Interviewer: The target is a cupin domain-containing protein from an unclassified Dysgonomonas, possibly just one domain of it: MFYKSTDNVTPHKHLNEQSGYVISGKYKLISGEKEYFLSEGDTYSIPANTEHSLQIIKAGEVVDVLSPIRQDYL

The starting nanobody, numbered sequentially like the target, is: QVQLQESGGGLVQAGGSLRLSCTYSGQISSIAAYGWFRQAPGKERETVATIITRVDLPQYADAVKGRFTISRDNAKDTVYLEMNSLKPEDTAVYYCASITGYRIFNAKYNWGQGTQVTVSS

The predicted pose of the binder on its target:
Amino acid sequence: MFYKSTDNVTPHKHLNEQSGYVISGKYKLISGEKEYFLSEGDTYSIPANTEHSLQIIKAGEVVDVLSPIRQDYL
Amino acid sequence: QVQLQESGGGLVQAGGSLRLSCTYSGQISSIAAYGWFRQAPGKERETVATIITRVDLPQYADAVKGRFTISRDNAKDTVYLEMNSLKPEDTAVYYCASITGYRIFNAKYNWGQGTQVTVSS
């Protein structure tokens, strides 16, 4: 998946924990009250029930996985 | 379309080991990750381990870190889950999946049929 710099993810949370890997691009992840700058090759994790948002600094691609899996992914 | 076939499940005593295999075929060039997932009766399917195809980078659920190892053999188009120090709470149907990302938080999964792992006390 390829994202433009204007495709920010607004703050939200879910019961699922989430892990990801940055294939390309640059991003600012806010998770809880902490701020992380992510670039190619970085991993990230977001604990369950933790408000998070993502600002796209440079468009690119990520892959992430939620646990438990959302029912609509089955 | 990606086809996935799991094998290697079975009955094992607590503290024992099993190795699961998942062969994949079809349109695999767009796959960002493969993963192992599990579902116990009455529970939601949960992530066990994933492996990023570009760099073979593994990621693990906290419950299995240090006990399970995911790996990939590209020559055999196979993803493995090596499970050691098994506990009764590891009992579940284990599924292999291929993962393509459409957007952050919205990955698309293609699932295998599952293989049963039962760990007795």

Designer: All structures and binding effects here are computed, not measured.

Interviewer: What does Arg103Trp do in the binder's CDR3?

Designer: The predicted effect is negative. Neither version settles into a reliable pose, so there are no contacts to explain why the aromatic ring fares worse. The starting sequence stays.

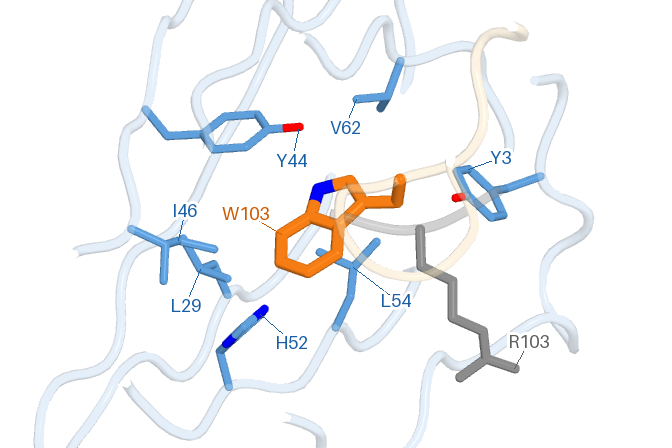
Arg103Trp overlaid near target Tyr3, Tyr44 and Leu54, with the old side chain gray, the new one orange and target residues blue. Dashes in these pictures mark polar contacts in a single prediction; the text counts only contacts that most of the models share.

Interviewer: And Ala107Ser, in the same loop?

Designer: Its predicted effect is positive, and it is carried forward. A well-defined pose appears, with Ser107 hydrogen bonding to both the backbone and side chain of target Asp64. Serine adds only a hydroxyl, which plausibly anchors the loop at this polar spot.

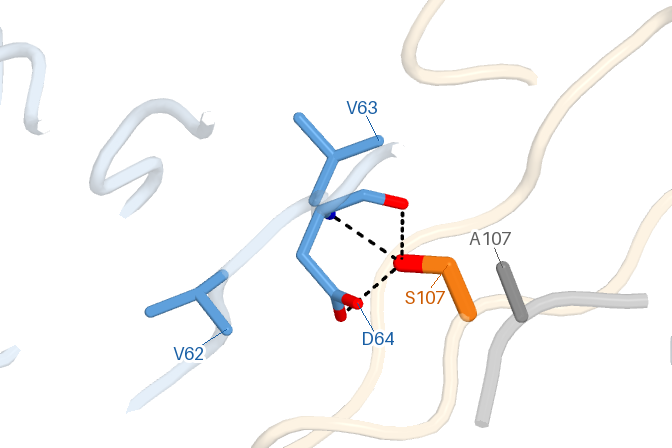
Ala107Ser beside target Val62, Val63 and Asp64.

Interviewer: What about Arg54Asn/Ile99Leu/Arg103Asn/Tyr109Leu, spanning CDR2 and CDR3?

Designer: The predicted effect is strongly negative, and the pose becomes uncertain. Previously, Arg54 grazes target Ile23, Ile99 rests on target Val63, Arg103 contacts target Phe2, Tyr3 and Tyr27, and Tyr109 lies against target Ile69 and Tyr73. Several supports change together, so I cannot blame one.

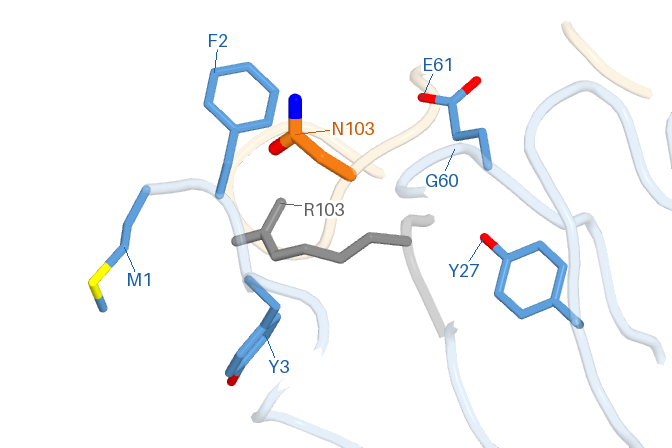
Arg103Asn overlaid near target Phe2, Tyr3 and Tyr27.

Interviewer: How does Arg54Lys/Tyr102Glu fare?

Designer: The pair has a positive predicted effect and becomes the best design so far. Where Arg54 only brushes target Ile23, Lys54 hydrogen bonds to its backbone and forms a salt bridge with target Glu40. Glu102 keeps tyrosine's backbone pairing with target Val62. The added polar contacts may help, though neither change is tested alone.

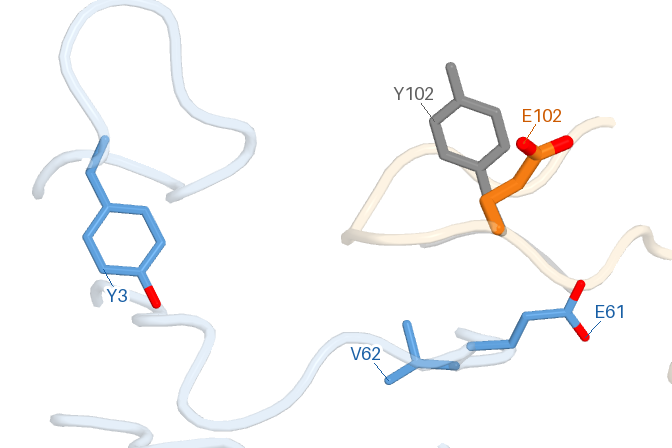
Tyr102Glu near target Tyr3, Glu61 and Val62.

Interviewer: Next is Leu57Ile/Asn106Gln, in CDR2 and CDR3.

Designer: That has a large negative predicted effect. Position 57 still leans on target Tyr21, and 106 still hardly reaches target Asp64. Elsewhere, Lys54 loses its bond to target Ile23, and Phe105 leaves target Leu29. These small shifts do not readily explain such a drop.

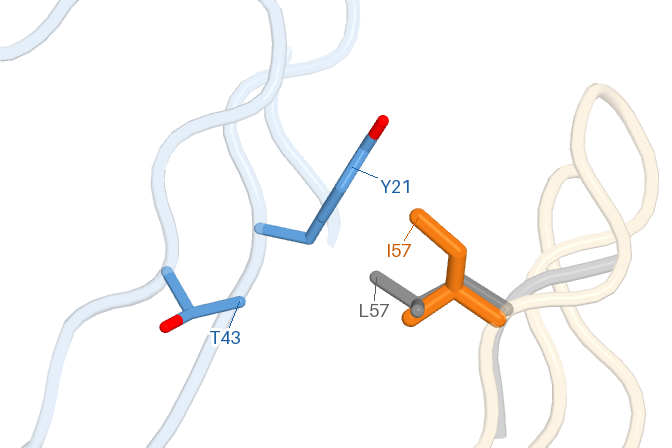
Leu57Ile beside target Tyr21 and Thr43.

Interviewer: What happens with Gly101Ala/Glu102Ser/Arg103Pro/Phe105Leu, all in CDR3?

Designer: The predicted effect comes out negative. Ala101 gains contact with target Glu61 and Ser102 keeps the backbone pairing, but Pro103 gives up arginine's salt bridge to target Asp7. Phe105 fills a largely hydrophobic pocket in the target, lined by Val9, Gln18, Leu29, Tyr44, Ile46, His52, Leu54 and Asp64. Leucine misses the target's Gln18, Leu29, Ile46 and His52, so poorer filling is one candidate cause.

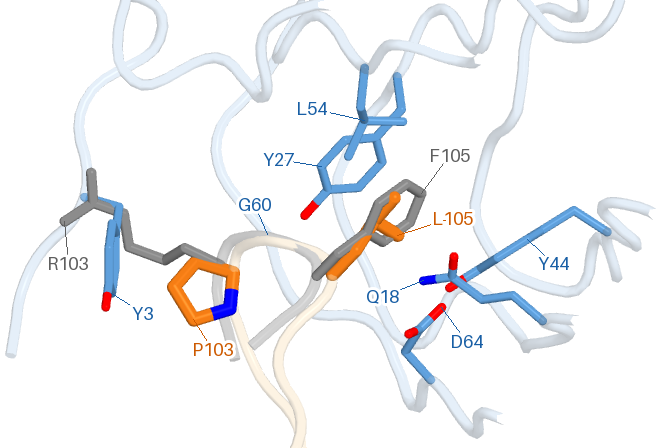
Phe105Leu and Arg103Pro among target Tyr3, Tyr27, Tyr44 and Leu54.

Interviewer: And Phe105Tyr/Ser107Trp?

Designer: The predicted effect is sharply negative, with no dependable pose. Tyrosine would bring a hydroxyl into the pocket that holds phenylalanine, while tryptophan replaces the little serine bonded to target Asp64's backbone. Either could crowd the interface.

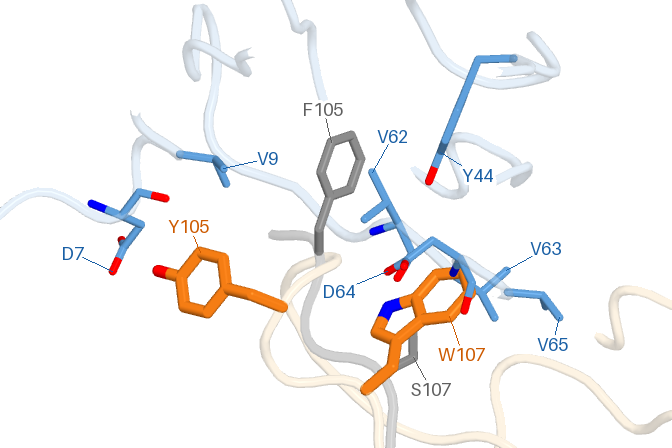
Phe105Tyr and Ser107Trp overlaid near target Val9, Tyr44 and Asp64.

Interviewer: What does Ile31Thr/Asp56Gly/Gly101Ala/Arg103Pro give?

Designer: A positive predicted effect, so all four changes join the best design so far. Positions 31 in CDR1 and 56 in CDR2 make no lasting target contact before or after. Ala101 settles against target Glu61, and Ile52 gains target Val63. Pro103 retains the backbone bond to target Tyr27, although the salt bridge to target Asp7 goes, as does Lys54's bond to target Ile23. Alanine and proline may stiffen the loop usefully, but the credit belongs to the group.

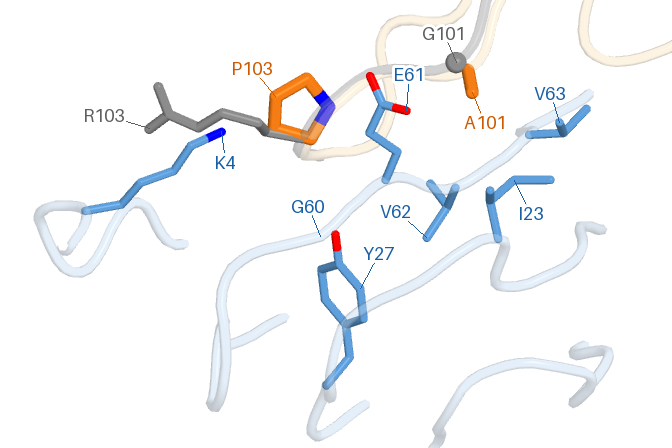
Arg103Pro and Gly101Ala near target Tyr27, Glu61 and Val62.

Interviewer: How about Ile52Val/Val55Gln/Glu102Asp/Ile104Leu, across CDR2 and CDR3?

Designer: Here the predicted effect is heavily negative. Gln55 adds a hydrogen bond to target Tyr21, but the shorter Val52 loses target Val63. Asp102 preserves the backbone pairing. Ile104 touches the target's Val9, Leu54 and Ile56, whereas Leu104 keeps only the last, and Phe105 shifts away from target Val9, Gln18 and Ile46. The new bond apparently cannot offset the altered packing.

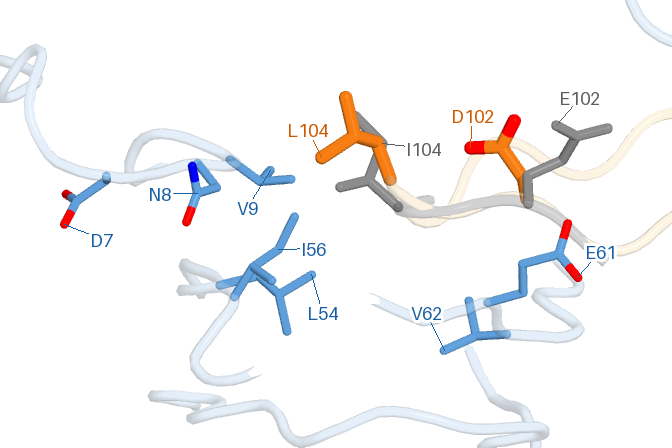
Ile104Leu and Glu102Asp near target Val9, Ile56 and Val62.

Interviewer: And Ile52Ala/Val55Asn/Pro103His/Ile104Phe?

Designer: Its predicted effect is negative by a wide margin. Ala52 loses target Val63, and Asn55 leaves target Tyr21. His103 trades the bond to target Tyr27 for one to target Gly60. Phe104 reaches target Tyr44, while Phe105 loses target Ile46 and His52. The two rings may compete for one pocket, though the thinner CDR2 packing could matter too.

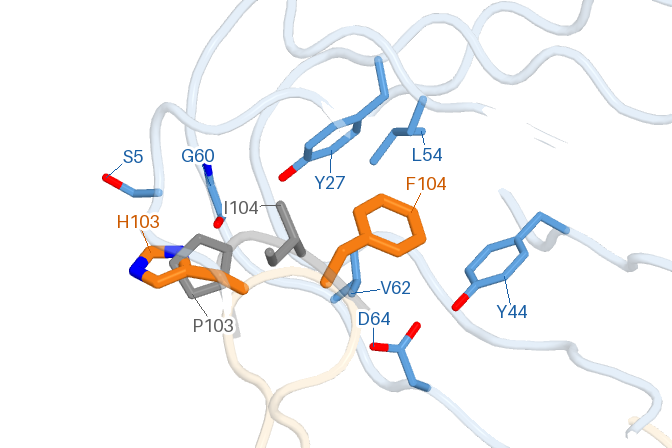
Ile104Phe and Pro103His near target Ser5, Tyr27, Tyr44 and Gly60.

Interviewer: What does Ser107Ala do by itself?

Designer: The predicted effect is strongly negative, and the binder no longer holds a clear pose. Only the hydroxyl that bonds to target Asp64's backbone is removed. Together with the earlier reverse change, this points to that bond as an anchor.

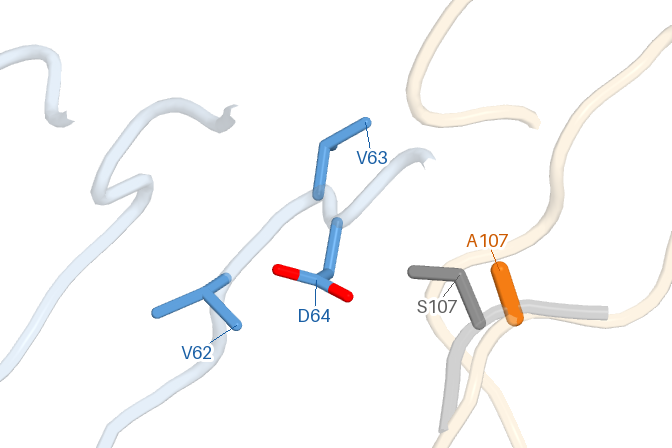
Ser107Ala overlaid beside target Val62, Val63 and Asp64.

Interviewer: And Phe105Leu alone?

Designer: Negative, in the prediction. Of the pocket residues, leucine keeps only the target's Leu54 and Asp64, and neighbouring Ile104 also loses target Leu54. Being hydrophobic seems insufficient here without the reach of the broad, flat ring.

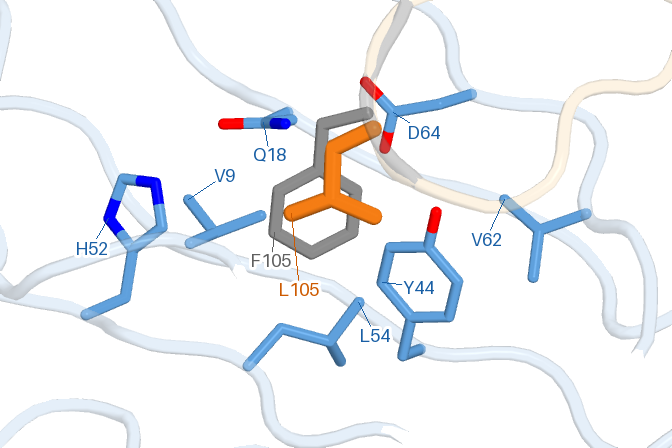
Phe105Leu among target Val9, Tyr44, His52 and Leu54.

Interviewer: What follows from Ala101Gly/Phe105Gly?

Designer: A large negative predicted effect. Gly101 only skims target Glu61, and Gly105 gives up all the pocket packing, making a backbone bond to target Tyr73 instead. Pro103 also loses its bond to target Tyr27. An emptied pocket and a floppier loop are both plausible causes.

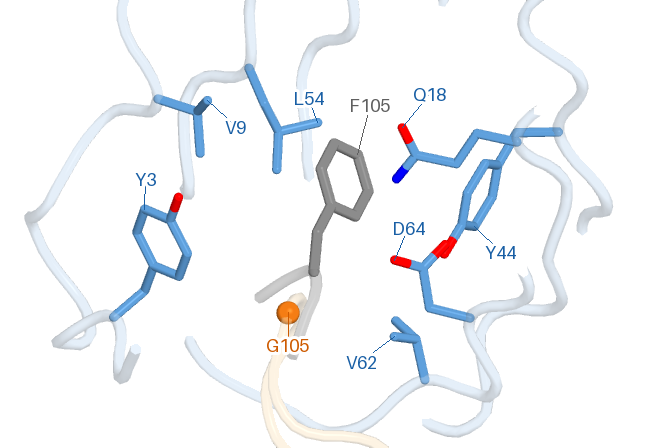
Phe105Gly near target Val9, Gln18, Tyr44 and Leu54.

Interviewer: How does Glu102Arg/Phe105Leu compare?

Designer: The predicted effect is steeply negative, more so than for leucine alone. Leu105 reaches only target Val9, Tyr44 and Leu54, and Ile52 loses target Val63. Arg102 keeps the backbone pairing with target Val62. The comparison suggests arginine adds a cost, but its own contacts do not show why.

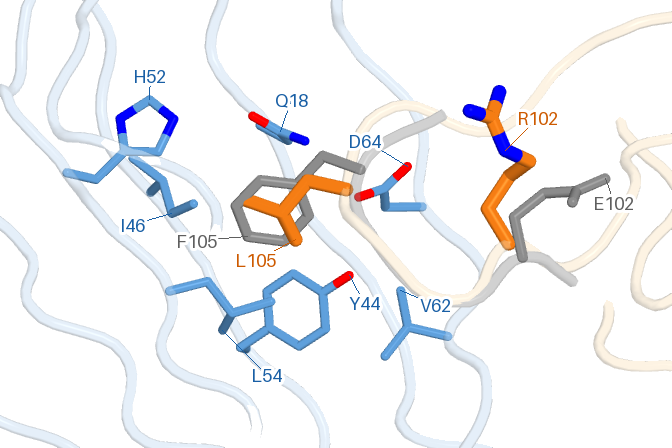
Phe105Leu and Glu102Arg near target Tyr44, Leu54 and Val62.

Interviewer: What about Val55Ile/Leu57Ile/Phe105Trp/Tyr109Gly?

Designer: The predicted effect is markedly negative, leaving no trustworthy pose. Both CDR2 changes reshape side chains resting on target Tyr21. Tryptophan may be too big for the pocket, and glycine removes the ring lying against target Ile69 and Tyr73. Their shares cannot be separated.

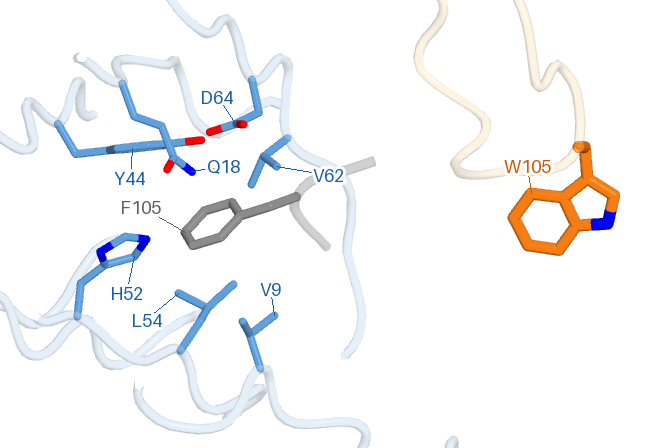
Phe105Trp overlaid among target Val9, Tyr44, His52 and Leu54.

Interviewer: And Leu57Ile/Ile99Met/Pro103Trp/Phe105Tyr?

Designer: This also has a strongly negative predicted effect, with the placement unresolved. Ile99 only grazes the target beforehand, but Leu57 contacts target Tyr21, Pro103 bonds to target Tyr27 and Phe105 fills the pocket. Both designs carrying Tyr105 lose their pose, which casts suspicion on its hydroxyl without isolating it.

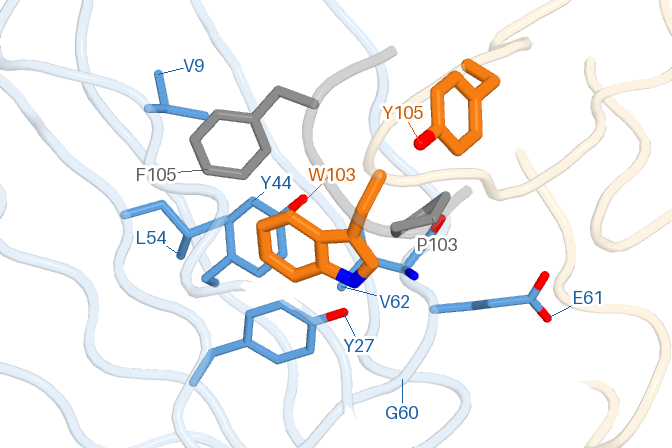
Pro103Trp and Phe105Tyr overlaid near target Tyr27, Tyr44 and Leu54.

Interviewer: What comes of Leu57Asn/Asn106Asp/Ser107Ile/Tyr109Ala?

Designer: A very negative predicted effect and no settled pose. Asn106 has no consistent contact to lose. However, Asn57 puts a polar group against target Tyr21, Ile107 lacks the hydroxyl for target Asp64, and Ala109 strips away the ring beside target Ile69 and Tyr73. Given Ser107Ala, losing the hydroxyl might be enough.

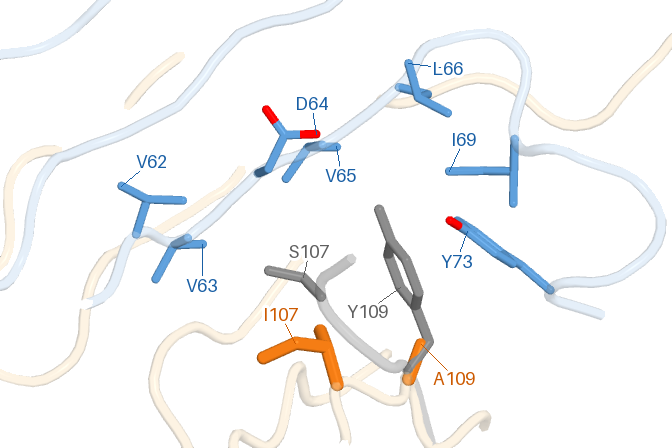
Ser107Ile and Tyr109Ala overlaid near target Asp64, Ile69 and Tyr73.

Interviewer: And Ile104Leu on its own?

Designer: The predicted effect is about neutral, so Ile104 stays. Leucine keeps target Val9 and Ile56 and exchanges target Leu54 for target Tyr3 and Asn8. Either aliphatic shape seems to fit, suggesting that the earlier drop involving Leu104 came from its companion changes or their combination.

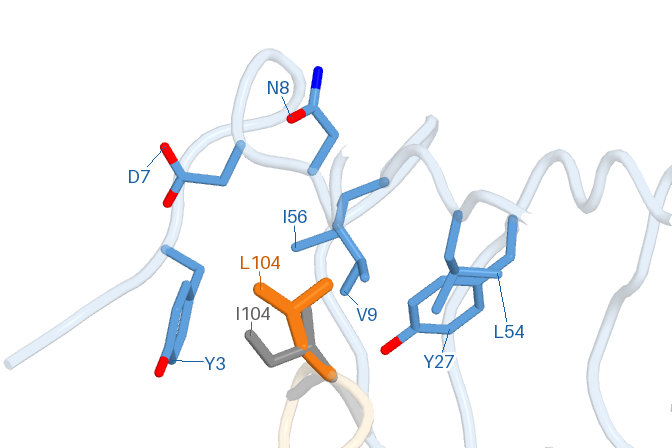
Ile104Leu among target Tyr3, Asn8, Val9, Leu54 and Ile56.

Interviewer: Which design comes out best overall?

Designer: The one carrying Ile31Thr/Arg54Lys/Asp56Gly/Gly101Ala/Tyr102Glu/Arg103Pro/Ala107Ser. It is predicted to be far better than the start, with a confidently modelled interface: QVQLQESGGGLVQAGGSLRLSCTYSGQISSTAAYGWFRQAPGKERETVATIITKVGLPQYADAVKGRFTISRDNAKDTVYLEMNSLKPEDTAVYYCASITAEPIFNSKYNWGQGTQVTVSS

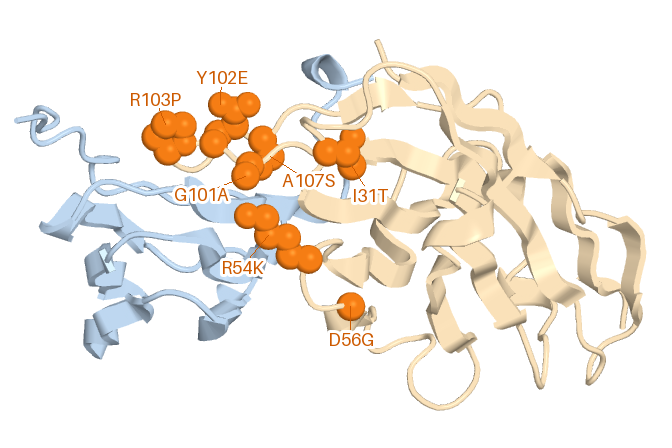
The whole final complex, with the target pale blue, the binder pale orange and side chains that differ from the start as orange spheres.

Interviewer: So what does this target want from a binder?

Designer: The predictions favor a CDR3 that lies along the target's strand from Glu61 to Asp64. The clearest requirements are a small hydroxyl side chain at binder position 107, bonding to target Asp64's backbone, and phenylalanine at 105, filling the pocket around target Tyr44, Ile46, His52 and Leu54. Position 104 accepts isoleucine or leucine. Ala101, Glu102 and Pro103 suit the loop, with the latter two bonding through their backbones, though each is supported only in combination.

Around that core, the models favor hydrophobic CDR2 side chains at 52, 55 and 57 against target Tyr21, and Tyr109 against target Ile69 and Tyr73. The unchanged framework residues Phe37, Arg45, Thr47 and Trp111 add contacts along the target's stretch from Val65 to Leu74.

The predictions argue against removing the hydroxyl at 107 or shrinking the side chain at 105. On weaker evidence from grouped changes, they also discourage larger rings at 105, arginine at 102, and trimming 52 or 109.